# Substitutions in a minibinder against a STAS/SEC14 domain-containing protein

The target is a bacterial STAS/SEC14 domain-containing protein.

Target sequence: MPITSHIDKAKDLTIFKVTGVLSFDIALPVVKAFYDGDPTMHVLWDLTDTTDVQFTSEEVLSIVRFKPRYEGKRDLGKTAFVAQKDVLFGLSRMFEIQSGIEEAPYPIMVFRSLYEAHQWLDES

Starting binder sequence: SYGEQLKDQIINLGRSLAEQPIPNDRTANILKLIRETIEDMSKYFSKDQLREMRDFFSDFYEKAKDPLVKQRAKDVVDLLEKLIAQ

Predicted complex (target, then binder):
């Protein structure tokens, strides 16, 4: 319930909207369900109504390292994060950087606006 | 606190850079991004948190062998020392 999903089939895009607190215990089941199902090529995490992000460093690593288990499901699929609040933007940015270190097989980018994120997701 | 979360994540990023076999040009680019993130989030850090990060990246700097990586690590240390001095 703190995370709602919407699928835009025309764009092959799933939008996860987070209201309230985003934490490991809330995020992990959503990520698992997405990959265990029929995942879309692209994902947008909408944190514009998120009040806080609470992950330990070990929990961040667990999420980053969990995704390679589904290698091949979204090859080159884009993942966007949208956060307006400075601290949420910074935490999302660090997640993006950590994912790059672990050589995630898909691009991740962080934006301050939904408009910019959708522009990037729509690029070929 | 946000400062503590941010500091822990930044140090963990640095630790991951030291542990993974990452090309030097990518390591240098990531250190540049780390510096930018520290600067952007600077208002959230206490002096003690800045000193913890400074100590970590000073050690990273001393151990770095590639000239570009070493310069980028020094840029992180220089920013942190500037913020501590404020």
């Amino acid at each position: 319930m703190p995370i709602t999903s919407h699928i835009d089939k025309a764009k092959d895009l799933t939008i996860f909207k987070v209201t309230g607190v985003l934490s490991f215990d809330i995020a992990l089941p959503v990520v698992k369900a997405f990959y265990d199902g029929d995942p879309t090529m692209h994902v947008l995490w909408d944190l514009t109504d998120t009040t806080d992000v609470q992950f330990t460093s070990e929990e961040v690593l667990s999420i980053v390292r969990f995704k390679p288990r589904y290698e091949g499901k979204r090859d080159l699929g884009k993942t966007a994060f949208v956060a307006q609040k400075d601290v949420l933007f910074g935490l999302s940015r660090m997640f993006e950087i950590q994912s790059g270190i672990e050589e995630a097989p898909y691009p991740i980018m962080v934006f301050r606006s939904l408009y910019e994120a959708h522009q990037w997701l729509d690029e070929s | 606190s946000y400062g503590e979360q941010l500091k822990d994540q930044i140090i963990n990023l640095g630790r991951s850079l030291a542990e993974q076999p990452i090309p030097n040009d990518r390591t240098a680019n990531i250190l540049k991004l780390i510096r930018e993130t520290i600067e952007d989030m600077s208002k959230y850090f206490s002096k003690d948190q800045l000193r913890e990060m400074r100590d970590f990246f000073s050690d990273f700097y001393e151990k770095a062998k590639d000239p570009l990586v070493k310069q980028r690590a020094k840029d992180v240390v220089d920013l942190l020392e500037k913020l501590i001095a404020q």

Every structure and outcome here comes from computational prediction, and none has been measured.

## Tyr44His

The starting design is the first reference for comparison. Its Tyr44, in the second helix, rests against the target's Val87. What happens when histidine takes its place?

The substitution is expected to make little difference, so the reference stays. His44 still meets Val87, which suggests that a smaller ring can cover this spot.

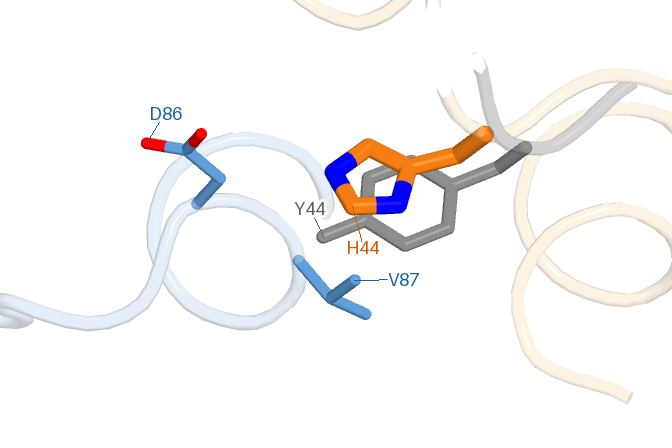
Tyr44His beside the target's Asp86 and Val87, with the old side chain in gray, the new one in orange and target residues in blue. In every panel, a dashed line is a polar contact in that particular model; the text counts only contacts that most of the models share.

## Leu6Val

Leu6, in the binder's first helix, touches the target's Leu91 and Met94. How does a shorter hydrophobic side chain fare?

No real change is predicted, and leucine remains. Val6 keeps Leu91 but no longer reaches Met94. Among other shifts, the binder's Ser16 loses its hydrogen bond to the target's Gln98, without evident net cost.

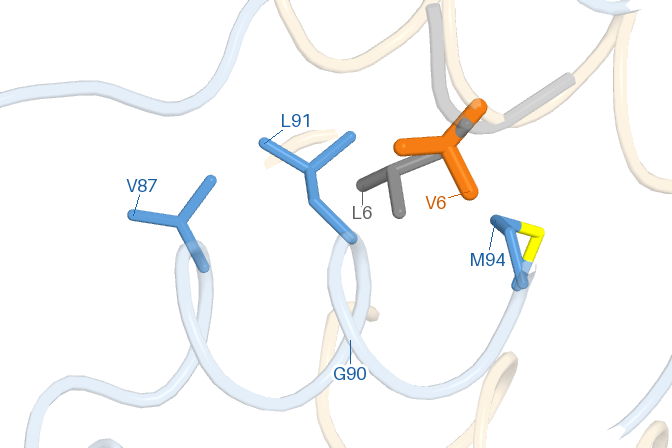
Leu6Val with the target's Val87, Gly90, Leu91 and Met94.

## Met41Leu

The binder's Met41 lies in the second helix, against the target's Asp86 and Gly90. What does leucine do here?

It is expected to help, and this mutant becomes the reference. Leu41 touches the same residues, while the binder's Lys43 loses a salt bridge to Asp86, so the contacts do not explain the gain. A branched, less flexible side chain may settle more readily against the target's helix.

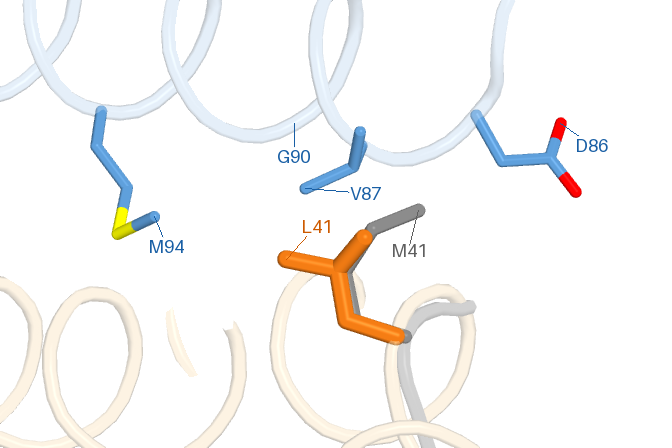
Met41Leu with the target's Asp86, Val87, Gly90 and Met94.

## Gln9Leu

In the binder's first helix, Gln9 hydrogen-bonds to the backbone of the target's Phe55 and touches Met94. What follows from trading its amide for a hydrocarbon?

This substitution is expected to help and is carried forward. Leu9 cannot make the hydrogen bond, but it fits against the target's Ser57, Val60 and Met94. Burying a nonpolar side chain between valine and methionine probably outweighs the lost bond.

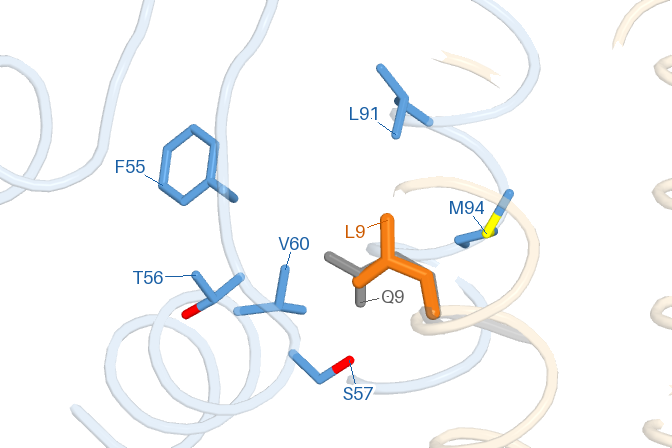
Gln9Leu among the target's Phe55, Ser57, Val60, Leu91 and Met94.

## Ser16Ile

Further along that helix, the binder's Ser16 hydrogen-bonds to the target's Gln98 and touches Ile101. How does isoleucine compare?

It is expected to hurt badly, and serine stays. The mutant cannot be placed reliably on the target, so there are no new contacts to read. Isoleucine removes the hydroxyl and adds bulk, perhaps where the two proteins leave little room.

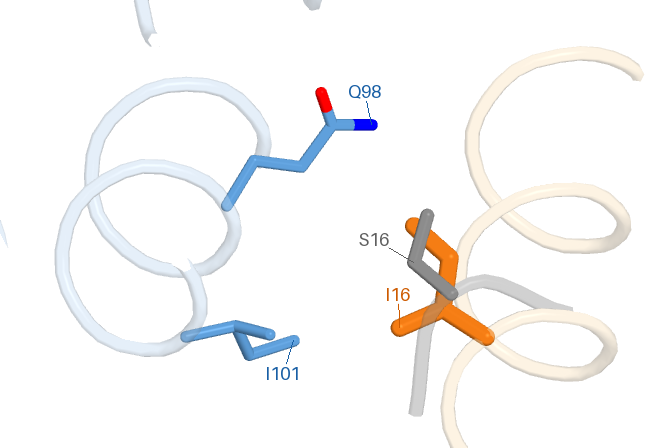
Ser16Ile near the target's Gln98 and Ile101.

## Leu9Phe

The reference's Leu9 sits against the target's Ser57, Val60 and Met94. What is the effect of an aromatic ring here?

Phenylalanine is expected to hurt, so leucine is kept. Phe9 reaches the same partners, but the binder's Gln5 and Asp8 lose hydrogen bonds to the target's Phe55 and Ser57, although Asn12 gains one to Ser57. The site seems to suit a medium-sized hydrophobe, with the rigid ring nudging its neighbors aside.

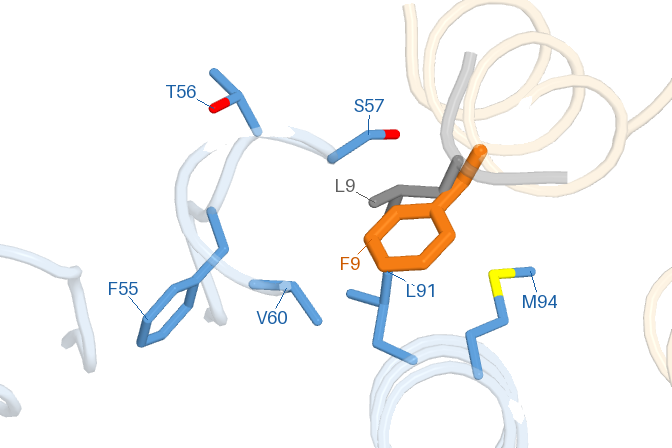
Leu9Phe among the target's Phe55, Ser57, Val60, Leu91 and Met94.

## Ser16Trp

The binder's Ser16 has the target's Gln98 as its hydrogen-bond partner and Ile101 alongside. What happens with tryptophan?

The mutant is expected to suffer heavily and is set aside. As with isoleucine, no trustworthy arrangement of the complex emerges. Crowding is a likelier shared cause than the missing hydrogen bond alone, since Leu6Val lost that bond with little consequence.

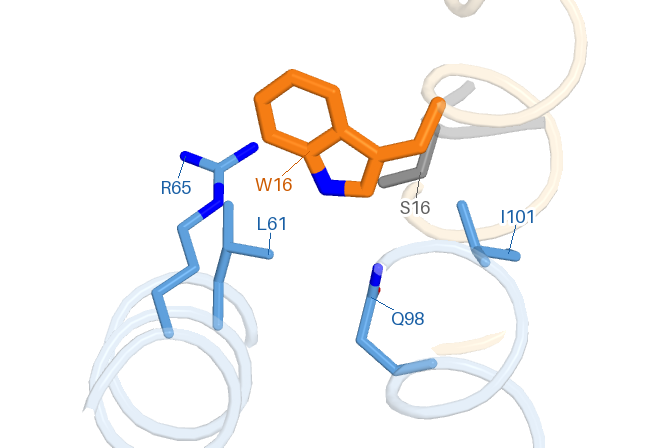
Ser16Trp, laid onto the reference's pose, with the target's Leu61, Arg65, Gln98 and Ile101.

## Gln5Met

Near the start of the binder's first helix, Gln5 hydrogen-bonds to the backbone of the target's Phe55. How does methionine, similar in length but nonpolar, perform?

It is expected to help greatly, making this mutant the reference. Met5 lies along the target's Thr56 and Ser57. The binder's Tyr2 now reaches the target's Val53, and Leu9 and Asn12 reach Leu61, while Leu6 loses the target's Val87 and Leu91. The helix appears to reseat slightly, so the gain may extend beyond methionine's own contacts.

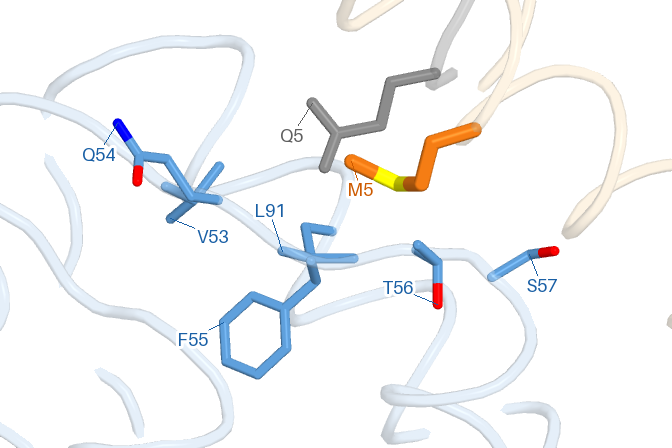
Gln5Met with the target's Val53 through Ser57 and Leu91.

## Arg26Met

Arg26, in the binder's second helix, hydrogen-bonds to the backbone of the target's Gly100. What does an uncharged side chain do in its place?

The substitution is expected to hurt, and arginine stays. Met26 touches Gly100 without bonding to it, and the binder's Met5 shifts toward the target's Val53 and Gln54. Backbone carbonyls at the end of a helix often welcome a positive donor, which may be what arginine supplies.

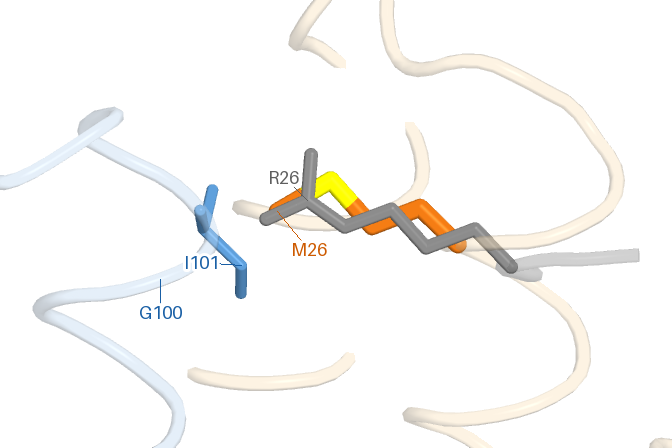
Arg26Met beside the target's Gly100 and Ile101.

## Gln20Asn

The binder's Gln20, in the loop after the first helix, only grazes the target's Ile101. Does shortening it matter?

The predicted effect is negligible, leaving the reference unchanged. Asn20 is just as marginal a neighbor of Ile101. Exchanging one amide for another at the rim probably gives the target little to distinguish.

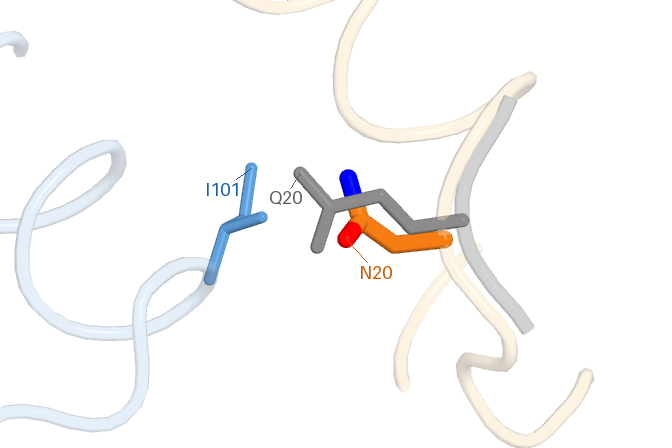
Gln20Asn near the target's Ile101.

## Thr37Ser

In the binder's second helix, Thr37 meets the target's Met94. What comes of removing its methyl group?

This is expected to be neutral, and threonine remains. Ser37 loses Met94 and only brushes the target's Ile97. Threonine's small contact with Met94 may have been worth little.

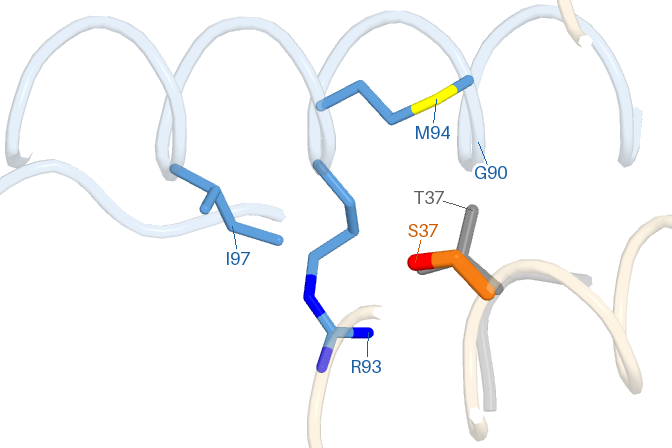
Thr37Ser with the target's Gly90, Arg93, Met94 and Ile97.

## Tyr2Asp

At the tip of the binder's first helix, Tyr2 hydrogen-bonds to the target's Asp52 and also rests against Val53 and Val87. How does aspartate fare?

It is expected to hurt and is not adopted. Asp2 still touches Val87, but loses the hydrogen bond and Val53, and brings a negative charge close to Asp52. Repulsion and the missing ring probably both contribute.

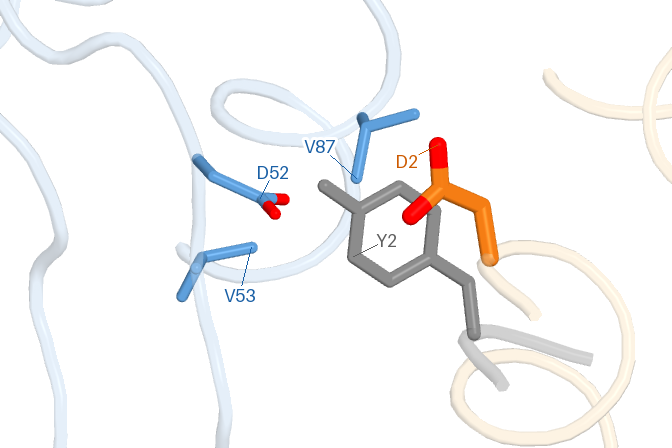
Tyr2Asp with the target's Asp52, Val53 and Val87.

## Leu33Met

The binder's Leu33, in the second helix, leans on the target's Ile97. What changes with a longer, unbranched side chain?

Very little, according to the prediction, so leucine stays. Met33 keeps Ile97 and adds the target's Arg93, while the binder's Asn12 loses its hydrogen bond to the target's Gln98. Either hydrophobe seems adequate to cover Ile97.

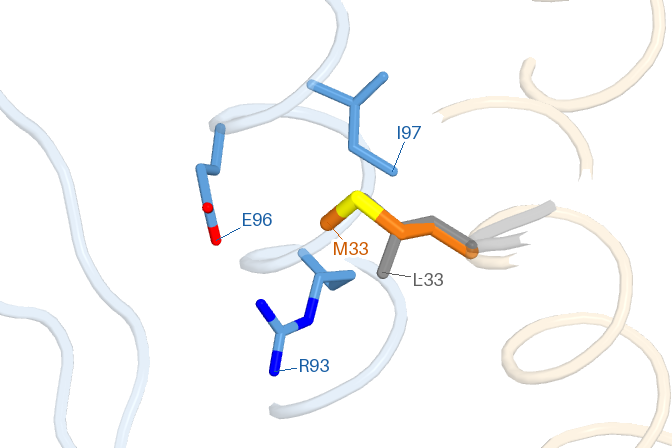
Leu33Met with the target's Arg93, Glu96 and Ile97.

## Gln20Arg

The binder's loop residue Gln20 has only glancing contact with the target's Ile101. What does a positive charge do here?

The mutant is expected to perform much like the reference, which is retained. Arg20 does form a salt bridge with the target's Glu102. At an exposed edge, however, competition from water and the cost of ordering a long side chain can cancel such a gain.

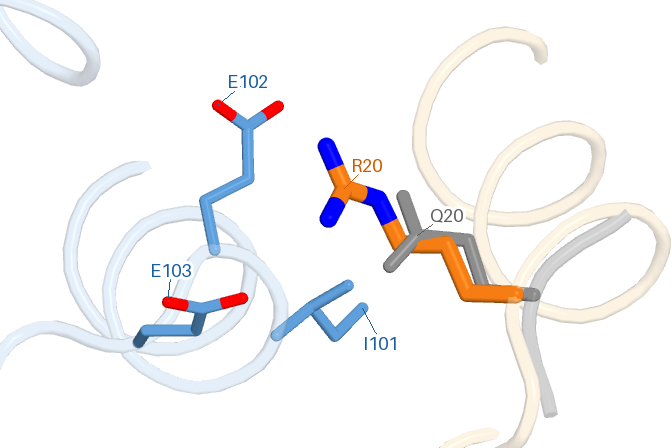
Gln20Arg with the target's Ile101, Glu102 and Glu103.

## Asn12Tyr

Asn12, in the binder's first helix, touches the target's Leu61 and hydrogen-bonds to Gln98. What is the result of putting tyrosine there?

No appreciable change is expected, and asparagine is kept. Tyr12 gives up the hydrogen bond and spreads over the target's Leu61 and Val64, while the binder's Leu9 loses Ser57, Val60 and Leu61. The new hydrophobic contact may simply offset these losses.

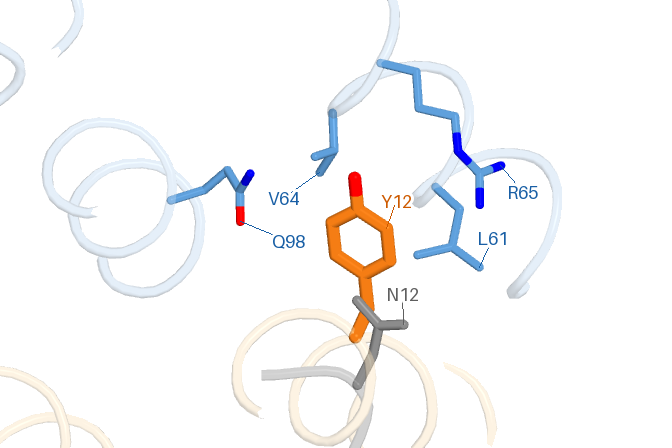
Asn12Tyr among the target's Leu61, Val64, Arg65 and Gln98.

## Leu6Pro

In the current reference, the binder's Leu6 contacts the target's Met94 from the first helix. How does proline compare?

Proline is expected to hurt severely and is discarded. Pro6 touches the target's Leu91 instead, the binder's Tyr2 loses Val53, and Met5 loses Thr56 and Ser57. Since valine also missed Met94 and was tolerated, the backbone is the likelier problem: proline lacks the amide hydrogen that continues a helix.

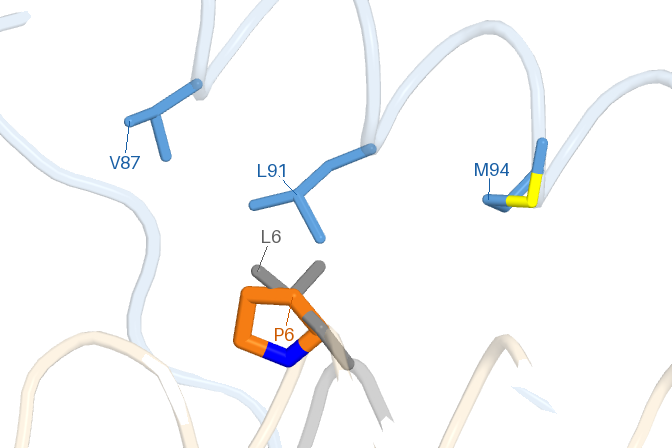
Leu6Pro with the target's Val87, Leu91 and Met94.

## Leu41Val

The reference's Leu41 lies against the target's Asp86 and Gly90. What happens when it shrinks to valine?

The predicted outcome is about even, so leucine remains. Val41 scarcely reaches either residue, though the binder's Gln20 gains a hydrogen bond to the target's Glu102. Close contact here seems dispensable, and leucine's earlier advantage may owe more to replacing flexible methionine.

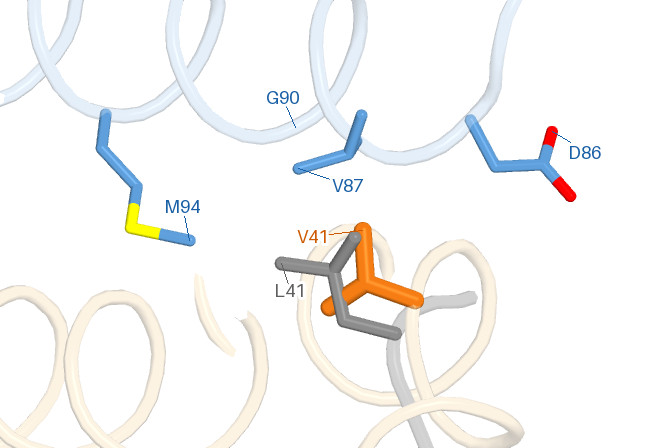
Leu41Val with the target's Asp86, Val87, Gly90 and Met94.

## Ile10Tyr

Ile10, in the binder's first helix, is another neighbor of the target's Met94. What does a larger, aromatic side chain do?

It is expected to hurt, and isoleucine stays. Tyr10 still touches Met94, but the binder's Leu13 loses that contact and Asn12 loses its hydrogen bond to the target's Gln98. The ring probably crowds a patch that several binder side chains share.

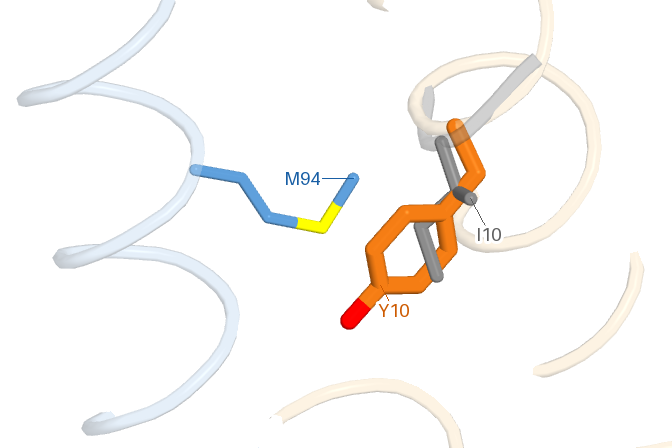
Ile10Tyr beside the target's Met94.

## Thr37Ile

The binder's Thr37 faces the target's Met94 from the second helix. What follows when isoleucine replaces it?

The substitution is expected to help and joins the reference. Ile37 keeps the Met94 contact, and the binder's Tyr44 gains one with the target's Asp86. Serine and threonine performed alike, so the benefit plausibly comes from presenting a larger, wholly nonpolar surface to methionine.

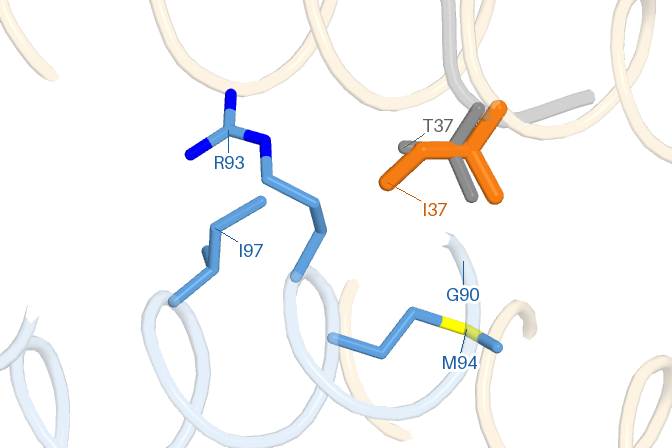
Thr37Ile with the target's Gly90, Arg93, Met94 and Ile97.

## The resulting design

The best design overall carries Gln5Met/Gln9Leu/Thr37Ile/Met41Leu. It is predicted to be far better than the starting design, and its interface is modelled with confidence.

Final binder sequence: SYGEMLKDLIINLGRSLAEQPIPNDRTANILKLIREIIEDLSKYFSKDQLREMRDFFSDFYEKAKDPLVKQRAKDVVDLLEKLIAQ

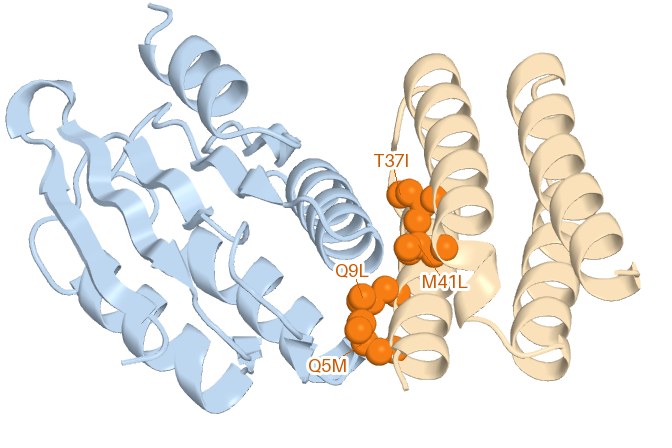
The whole final complex, with the target in pale blue, the binder in pale orange and the side chains that differ from the start as orange spheres.

## What this target wants from a binder

The predictions favor medium-sized nonpolar side chains over the target's Met94 and the surface around Thr56, Ser57, Val60 and Leu61. Binder positions 5, 9, 10 and 37 supply them as methionine, leucine and, at the last two, isoleucine. In the final model, the binder's Leu13, Ile22, Ile30 and Leu33 extend this cover over the target's Ile97 and Ile101, although of these only position 33 was varied. At binder position 41, beside the target's Asp86, leucine is preferred to methionine, and valine does about as well as leucine.

The predictions also favor keeping particular polar groups around that core: the binder's Tyr2 against the target's Asp52, Arg26 at the backbone of Gly100, and a small Ser16 next to Gln98. Binder positions 12, 20, 33 and 44 tolerate the alternatives tried, and a salt bridge from position 20 brings no predicted gain.

The choices to avoid, by these predictions, are bulky side chains at binder position 16, aromatic rings at 9 and 10, proline at 6, methionine in place of Arg26, and a negative charge facing the target's Asp52.